# Side-chain swaps in a minibinder against GDP-mannose pyrophosphatase

The starting design was a 65-residue minibinder that laid two helices against GDP-mannose pyrophosphatase from Pseudomonadota. Predicted structures and interfaces, not laboratory measurements, underlie every contact and outcome described here.

Target sequence: MLSRSVVFENTVFSVFADHIADNSGHQVERYLSVLPKYLVDDSIAGVAVIPVANERIGLIRIFRHPVGRWSWEAIKGHVEPDENIQAAAVRELQEEAGFSVLPDALLDLGFTAPEAGVIKARTRLFAVDVEQSAARTVAGELGHGEMVFYSRGEIEMLIAEGEIEDASTLVLLFKYWFQQHERP

Starting design: MTEEDLEELGRLEAEFAAARARLSQPGLSEEERERAFLEVLAADKRPNAKQRELERKEREEQRRQ

This is the structural model for those sequences.
């Protein structure tokens, strides 16, 4: 990187125009780069977690301002300062759906990088067994709706109908089902 | 966006909430669950379709001005 200028920022992100070059001398004068204000291990900006009850997966209905649509997503959130990754997942479960779980109950499903060409961020992925009766929707959050527990077949239909478009959610579902599949 | 548009979005969200509530009832048979899920799927699509309609209307208004 030859130089960097800040072109926008808020409490969550900084946006840069980067002057970059490769070893062959090719240059981009204003490469768009978005950095979260806080990263764990210089790369992890957030968590995504699915609560699981009786072989059903809880998804929340979210309105996303940039795309102007409701969609089904895992519980997601940013890591806060001085917060480890498991603590972030536990906190998001409580805040978004009212579940109280121990960090040790989280099944770690690795990472995804939702937009690596623009955003310096990876998301850590989890699943956790819960009691469905404990779920509640957190009223008053911008763009958040209610949680619904769906079977795998129902989720497959939601995907086929284009009702789940969030990349981190799709990767999390894939990794969860892949890990649950028994090998002969 | 008109007052009528806002009222329609409110009705569509109320329809979704009702469909979700039916799906969440305890003791549904397999057939009842399937029917309730299809209702949720249909009701979930309508607010997004309305939002797309409103975006089209806004573009048309901008062209007149």
């Amino acid at each position: 990187m030859l130089s960097r200028s800040v072109v926008f920022e808020n409490t969550v992100f900084s946006v840069f125009a980067d002057h970059i070059a490769d070893n062959s001398g090719h240059q981009v004068e204003r490469y768009l780069s978005v950095l979260p204000k806080y990263l764990v291990d210089d790369s992890i900006a957030g968590v995504a977690v699915i609560p699981v009850a009786n072989e059903r997966i809880g998804l929340i209905r979210i309105f996303r301002h940039p795309v102007g649509r409701w969609s089904w997503e895992a519980i997601k959130g940013h890591v806060e300062p001085d917060e480890n990754i498991q603590a972030a997942a536990v906190r998001e479960l409580q805040e978004e759906a009212g579940f109280s779980v121990l960090p040790d109950a989280l099944l770690d499903l690795g990472f995804t990088a939702p937009e690596a060409g623009v955003i310096k961020a990876r998301t850590r992925l989890f699943a956790v067994d819960v009691e469905q009766s404990a779920a509640r929707t957190v009223a008053g959050e911008l763009g958040h709706g209610e949680m619904v527990f769906y079977s795998r077949g129902e989720i497959e239909m939601l995907i086929a109908e284009g009702e789940i478009e969030d990349a981190s959610t799709l990767v999390l579902l894939f990794k969860y089902w892949f890990q649950q599949h028994e090998r002969p | 966006m008109t007052e009528e548009d806002l009222e329609e979005l409110g009705r569509l969200e109320a329809e979704f909430a009702a469909a979700r509530a039916r799906l969440s009832q305890p003791g549904l048979s397999e057939e009842e669950r399937e029917r309730a899920f299809l209702e949720v799927l249909a009701a979930d699509k309508r607010p997004n379709a309305k939002q797309r309609e409103l975006e089209r209307k806004e573009r048309e208004e901008q062209r007149r001005q």

On the binder's first helix, Glu13 and Phe16 met target Arg61, Trp70 and Trp72, while Arg20 reached the target strand spanning Glu146 to Val148. On the second, binder Arg33 paired with target Glu154, and Phe37 and Leu41 covered a target helix bearing Met157 and Leu158. Binder Asp44 and Lys45 lay near target Glu163, and binder Asn48, Gln51 and Glu55 extended the interface toward target Phe63, Arg69 and Trp70.

Each step altered the incumbent, the best design so far, and was compared with it.

## 1. R20V + R33S

R20V + R33S ranked lower than the incumbent. Binder Arg20 and Arg33 had formed salt bridges with target Glu146 and Glu154 and hydrogen bonds to the backbone of Met147 and Phe149. The short, neutral replacements kept none of these bonds, which probably explains the decline.

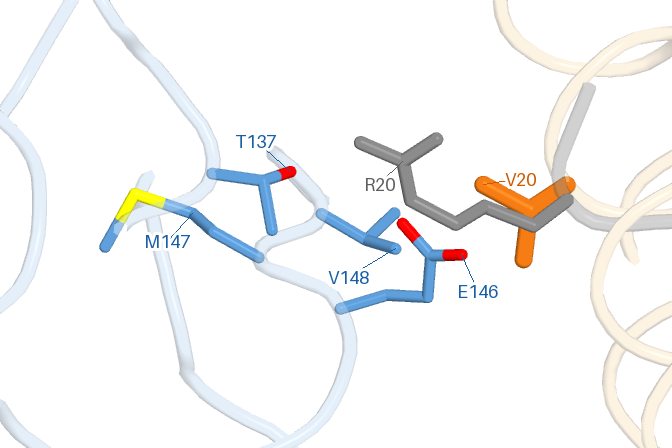
R20V near target Glu146, Met147 and Val148, with the old side chain gray, the new one orange and target residues blue. In every panel, a dashed line is a polar contact in that particular model; some don't hold up in repeat predictions, and the text doesn't count them.

## 2. R20M + K45N

R20M + K45N was predicted to diminish binding sharply. The swaps removed the binder charges that had paired with target Glu146 and Glu161. No reliable pose emerged, so neither the new contacts nor each swap's share could be established.

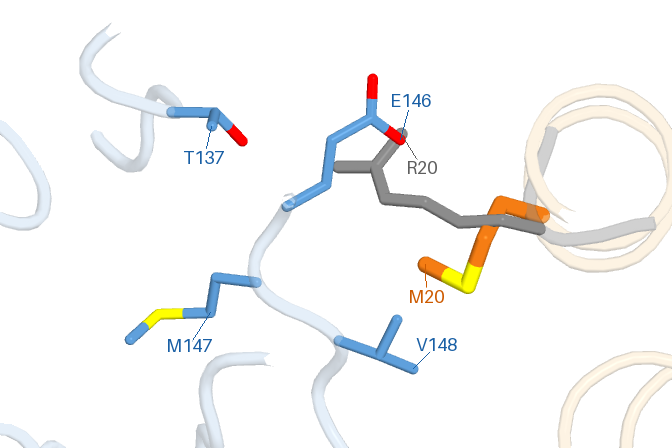
R20M, overlaid on the earlier pose, near target Glu146, Met147 and Val148.

## 3. F37Q + K45G

With F37Q + K45G the design ranked far lower and could not be placed with confidence. Binder Phe37 had rested against target Tyr150, Glu154, Met157 and Leu158, a largely nonpolar patch that would suit glutamine poorly. Glycine also removed the salt bridge to target Glu161 and may have loosened the binder's helix.

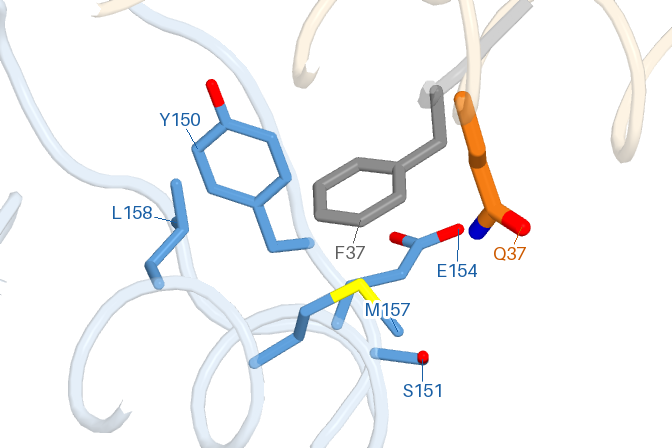
F37Q, overlaid on the earlier pose, near target Tyr150, Glu154, Met157 and Leu158.

## 4. F16D + F37L

F16D + F37L was predicted to destabilize the complex. Binder Asp16 gained a salt bridge with target Arg61, but Glu13 lost its own, and phenylalanine's packing on target Trp72 disappeared. Binder Leu37 stayed on the nonpolar patch without reaching target Leu158. Reduced packing at either site could have been responsible.

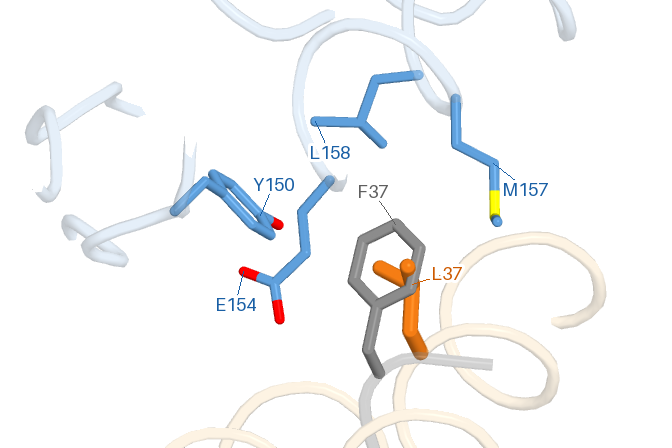
F37L beside target Tyr150, Glu154, Met157 and Leu158.

## 5. D44N + N48E

D44N + N48E ranked lower. Binder Asn44 hydrogen-bonded to target Glu163, relieving a pairing of like charges, but gave up aspartate's bonds to Arg61 and Trp72. Binder Glu48 formed a salt bridge with target Arg69, yet brought negative charge back near Glu163 and lost asparagine's bond to the Trp70 backbone. Binder Glu13 also left target Trp70.

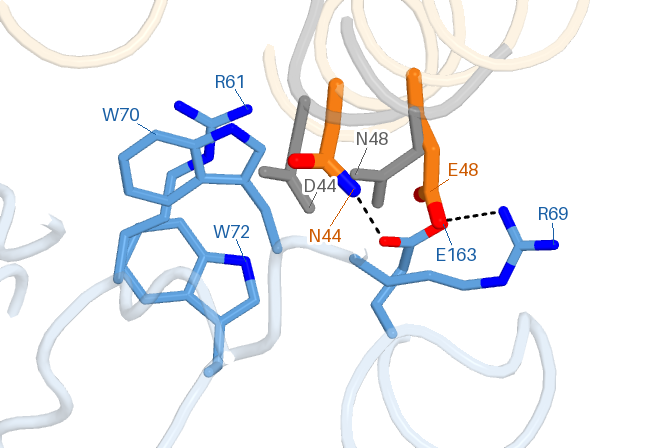
D44N and N48E among target Arg61, Arg69, Trp70, Trp72 and Glu163.

## 6. F37Y + D44R

F37Y + D44R was predicted to destabilize the complex severely. Tyrosine added a hydroxyl to the binder ring on the nonpolar patch, and arginine reversed the charge that had paired with target Arg61. Both were plausible liabilities, but no dependable pose was available to distinguish them.

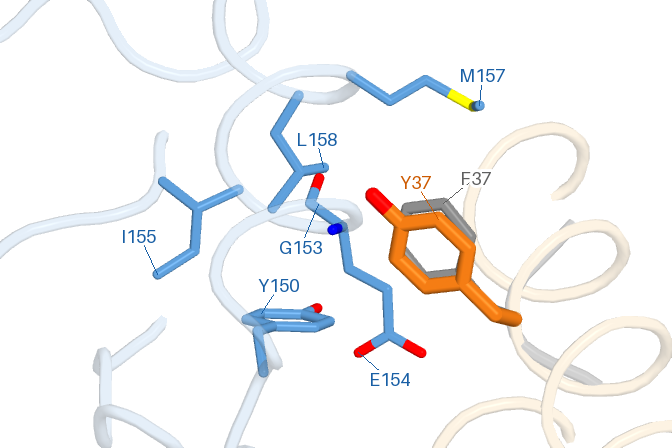
F37Y, overlaid on the earlier pose, near target Tyr150, Glu154, Met157 and Leu158.

## 7. F37Y + D44E

F37Y + D44E ranked far lower, again without a trustworthy pose. Binder position 44 kept its negative charge this time, which cast suspicion on the shared tyrosine. However, the longer glutamate might itself have fitted badly between target Arg61 and Glu163.

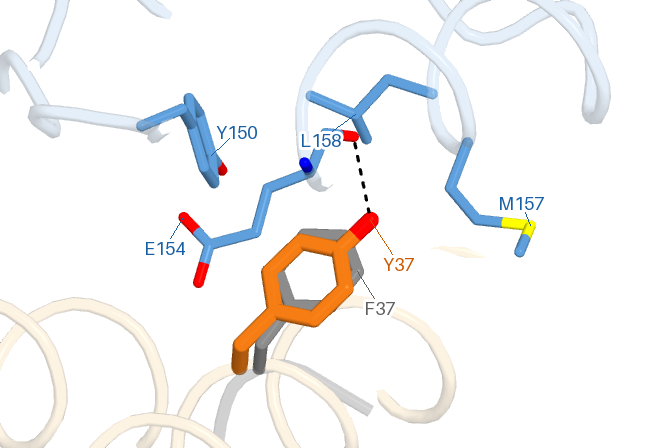
F37Y near target Tyr150, Glu154, Met157 and Leu158.

## 8. R20H

R20H left the ranking essentially unchanged. Binder His20 still touched target Glu146 but lost the salt bridge, the Met147 backbone bond and the Val148 contact. Binder Phe16 newly packed on Glu146, perhaps compensating. Arginine's charge appeared dispensable here, and the starting design remained the incumbent.

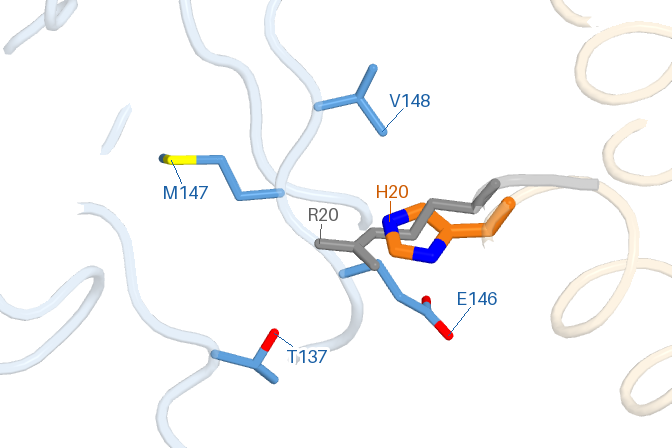
R20H beside target Glu146, Met147 and Val148.

## 9. D44N + E55Q

D44N + E55Q was predicted to boost binding and became the incumbent. Binder Asp44 had attracted target Arg61 while facing the like charge of Glu163; neutral Asn44 hydrogen-bonded to both. Neighboring Lys45 gained a salt bridge with Glu163. Binder Gln55 exchanged a salt bridge with target Arg69 for a bond to the Gly68 backbone. Relief of repulsion is a plausible explanation, although neither swap was tested alone.

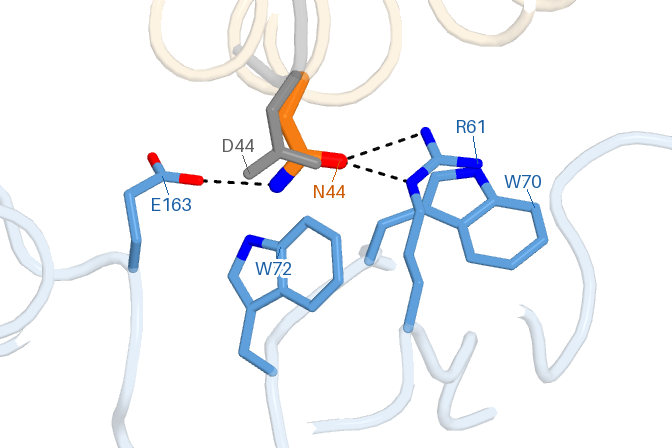
D44N among target Arg61, Trp70, Trp72 and Glu163.

## 10. R20H + F37R

R20H + F37R fell far lower in the ranking. Binder His20 kept the bond to the target's Met147 backbone, but Arg37 lost contact with Met157 and Leu158 and approached the positive Arg56. It paired with target Glu154, while binder Arg33 lost its bonds to Glu154 and Phe149. Since R20H had been tolerated earlier, F37R was the likelier cause.

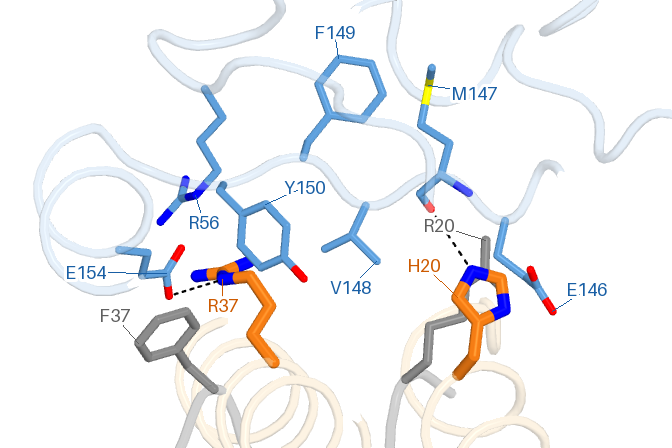
R20H and F37R near target Arg56, Glu146, Met147, Tyr150 and Glu154.

## 11. N48D

N48D alone was predicted to diminish binding greatly. Binder Asn48 had packed on target Arg69 and Trp70 and hydrogen-bonded to the Trp70 backbone. Aspartate only grazed them, and binder Glu13 also lost hold of Trp70. The two side chains are similar in size, so the missing amide hydrogen-bond donor or the added charge probably mattered.

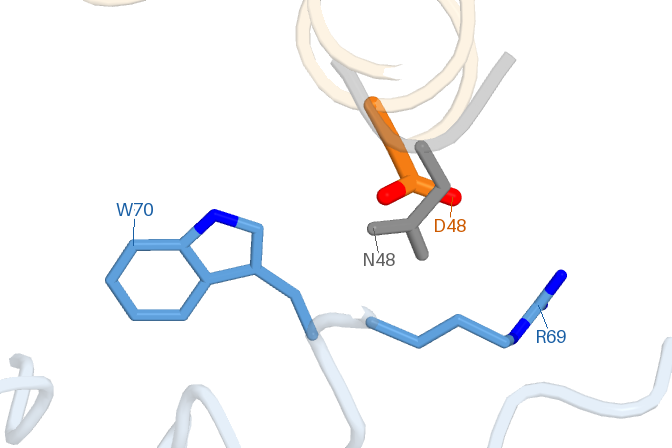
N48D beside target Arg69 and Trp70.

## 12. R20H

R20H, now in the background of D44N + E55Q, ranked higher and was carried forward. Binder His20 gave up arginine's salt bridge but, unlike in step 8, retained the bond to the target's Met147 backbone. Binder Phe16 and Leu23 gained packing on target Glu146 and Val148, respectively. The compact ring may have let the helix settle against this strand.

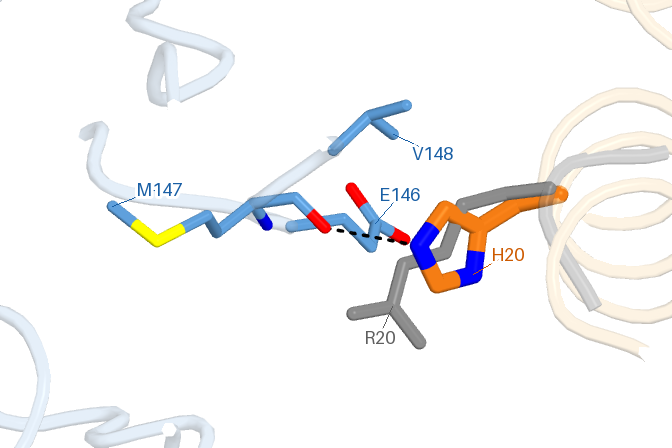
R20H beside target Glu146, Met147 and Val148.

## 13. S24V + P47V

S24V + P47V was predicted to stabilize the complex and gave a new incumbent. Binder Val24 brushed target Met147 and Val148, where serine had made no steady contact. Val47, like proline, only skimmed target Arg61 and Trp70. Binder Asn44 gained a bond to the Trp70 backbone, while Glu13 stopped packing on that residue. Removing a proline may have regularized the second helix, but the swaps were not separated.

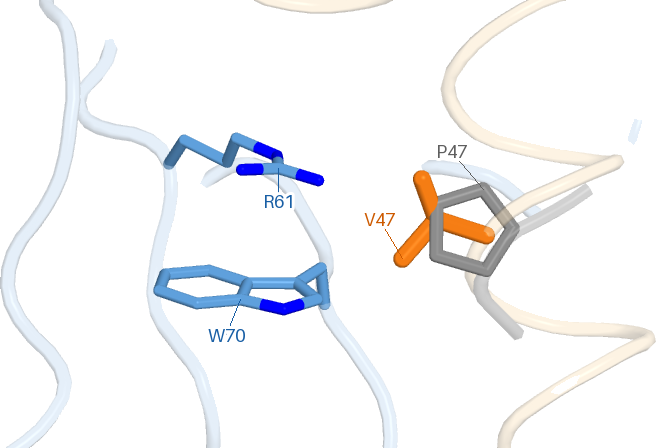
P47V near target Arg61 and Trp70.

## 14. F37R

F37R by itself ranked far lower. Binder Arg37 again abandoned target Met157 and Leu158, sat near Arg56 and took over Glu154, while binder Arg33 lost its salt bridge and backbone bond. This supported the reading of step 10: a new salt bridge apparently could not replace the ring's nonpolar packing.

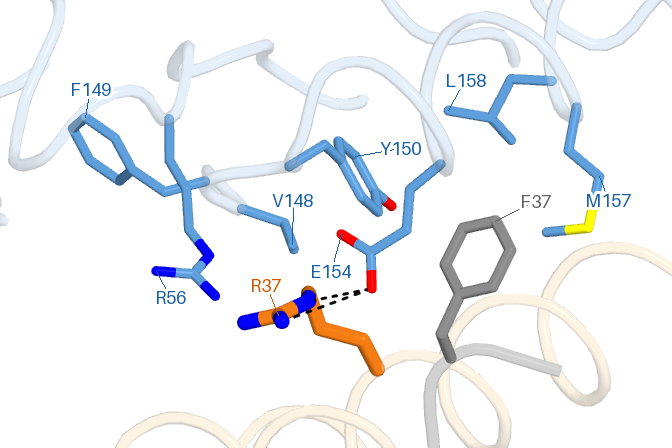
F37R among target Arg56, Tyr150, Glu154, Met157 and Leu158.

## 15. L6W + Q51L

L6W + Q51L made no appreciable difference to predicted binding and was not kept. Binder position 6 had no steady target contact as leucine or tryptophan. Leu51 packed on target Phe63 as glutamine had, so greater hydrophobicity brought no evident benefit.

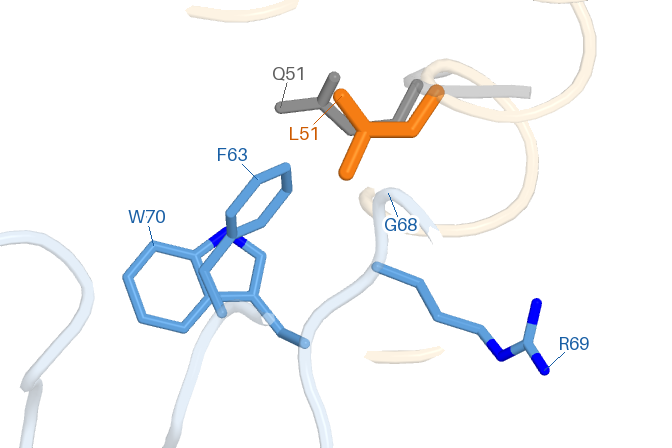
Q51L near target Phe63, Gly68, Arg69 and Trp70.

## 16. M1V + Q51L

M1V + Q51L ranked level with the incumbent, which stayed. The binder's first residue remained off the interface, and Leu51 again preserved the contact with target Phe63. That contact evidently did not require an amide.

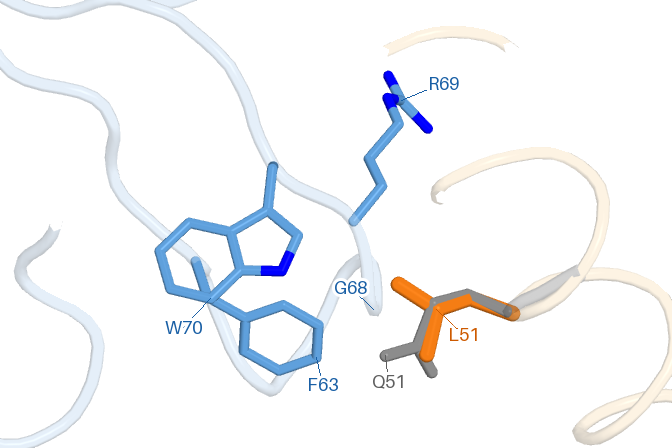
Q51L beside target Phe63, with Gly68, Arg69 and Trp70 also drawn.

## 17. L6W + R52K

L6W + R52K had little effect on the ranking and was set aside. Neither binder position engaged the target steadily before or after, and lysine conserved arginine's charge, consistent with the flat result.

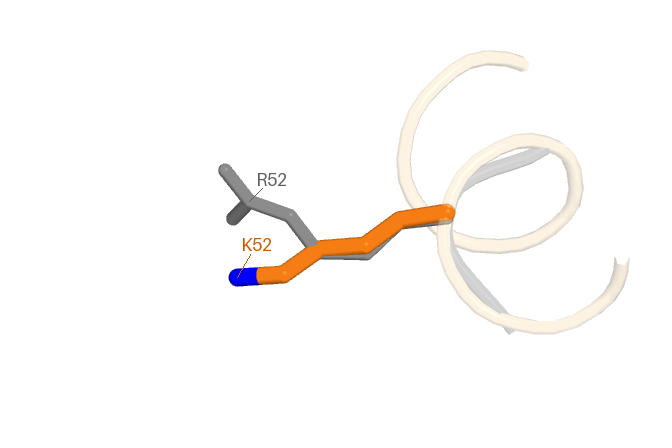
R52K, with no target residue close enough to draw.

## 18. F16W + Q55M

F16W + Q55M was predicted to diminish binding. Binder Trp16 kept phenylalanine's target partners, Arg61, Trp72 and Glu146, but neighboring Glu13 lost its bonds to target Arg61 and Trp70, and His20 its bond to Met147. The larger ring may have displaced them. Binder Met55 also touched target Gly68 without glutamine's hydrogen bond, so either swap could have contributed.

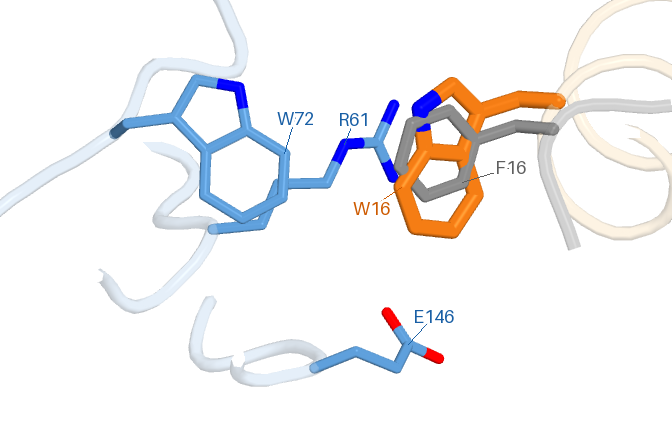
F16W against target Arg61, Trp72 and Glu146.

## The best design and the target's preferences

The best design came from step 13 and carried R20H + S24V + D44N + P47V + E55Q. It ranked far higher than the start, with a confidently predicted interface.

Final design: MTEEDLEELGRLEAEFAAAHARLVQPGLSEEERERAFLEVLAANKRVNAKQRELQRKEREEQRRQ

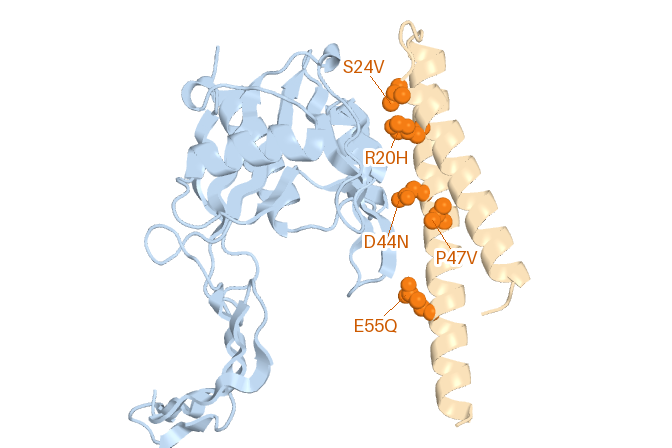
The final complex, with the target pale blue, the binder pale orange and side chains that differ from the start as orange spheres.

The predictions favored two binder phenylalanines: Phe37 on the target patch around Tyr150, Met157 and Leu158, flanked by Leu41, and Phe16 against target Arg61 and Trp72. Every variant replacing either ranked lower, although only F37R was isolated.

They also favored side chains able to hydrogen-bond to the target's backbone: binder His20 to Met147, Arg33 to Phe149, Asn44 and Asn48 to Trp70, and Gln55 to Gly68. Neutral Asn44 seemed well suited to the opposite charges of target Arg61 and Glu163. Salt bridges from binder Glu13, Arg33 and Lys45 to target Arg61, Glu154 and Glu161, respectively, completed the interface. Valines at binder positions 24 and 47 helped as a pair, while positions 1, 6, 51 and 52 tolerated the swaps tried.

The predictions argued most strongly against arginine or other polar groups at binder position 37 and acids at position 48, even where they offered a new salt bridge.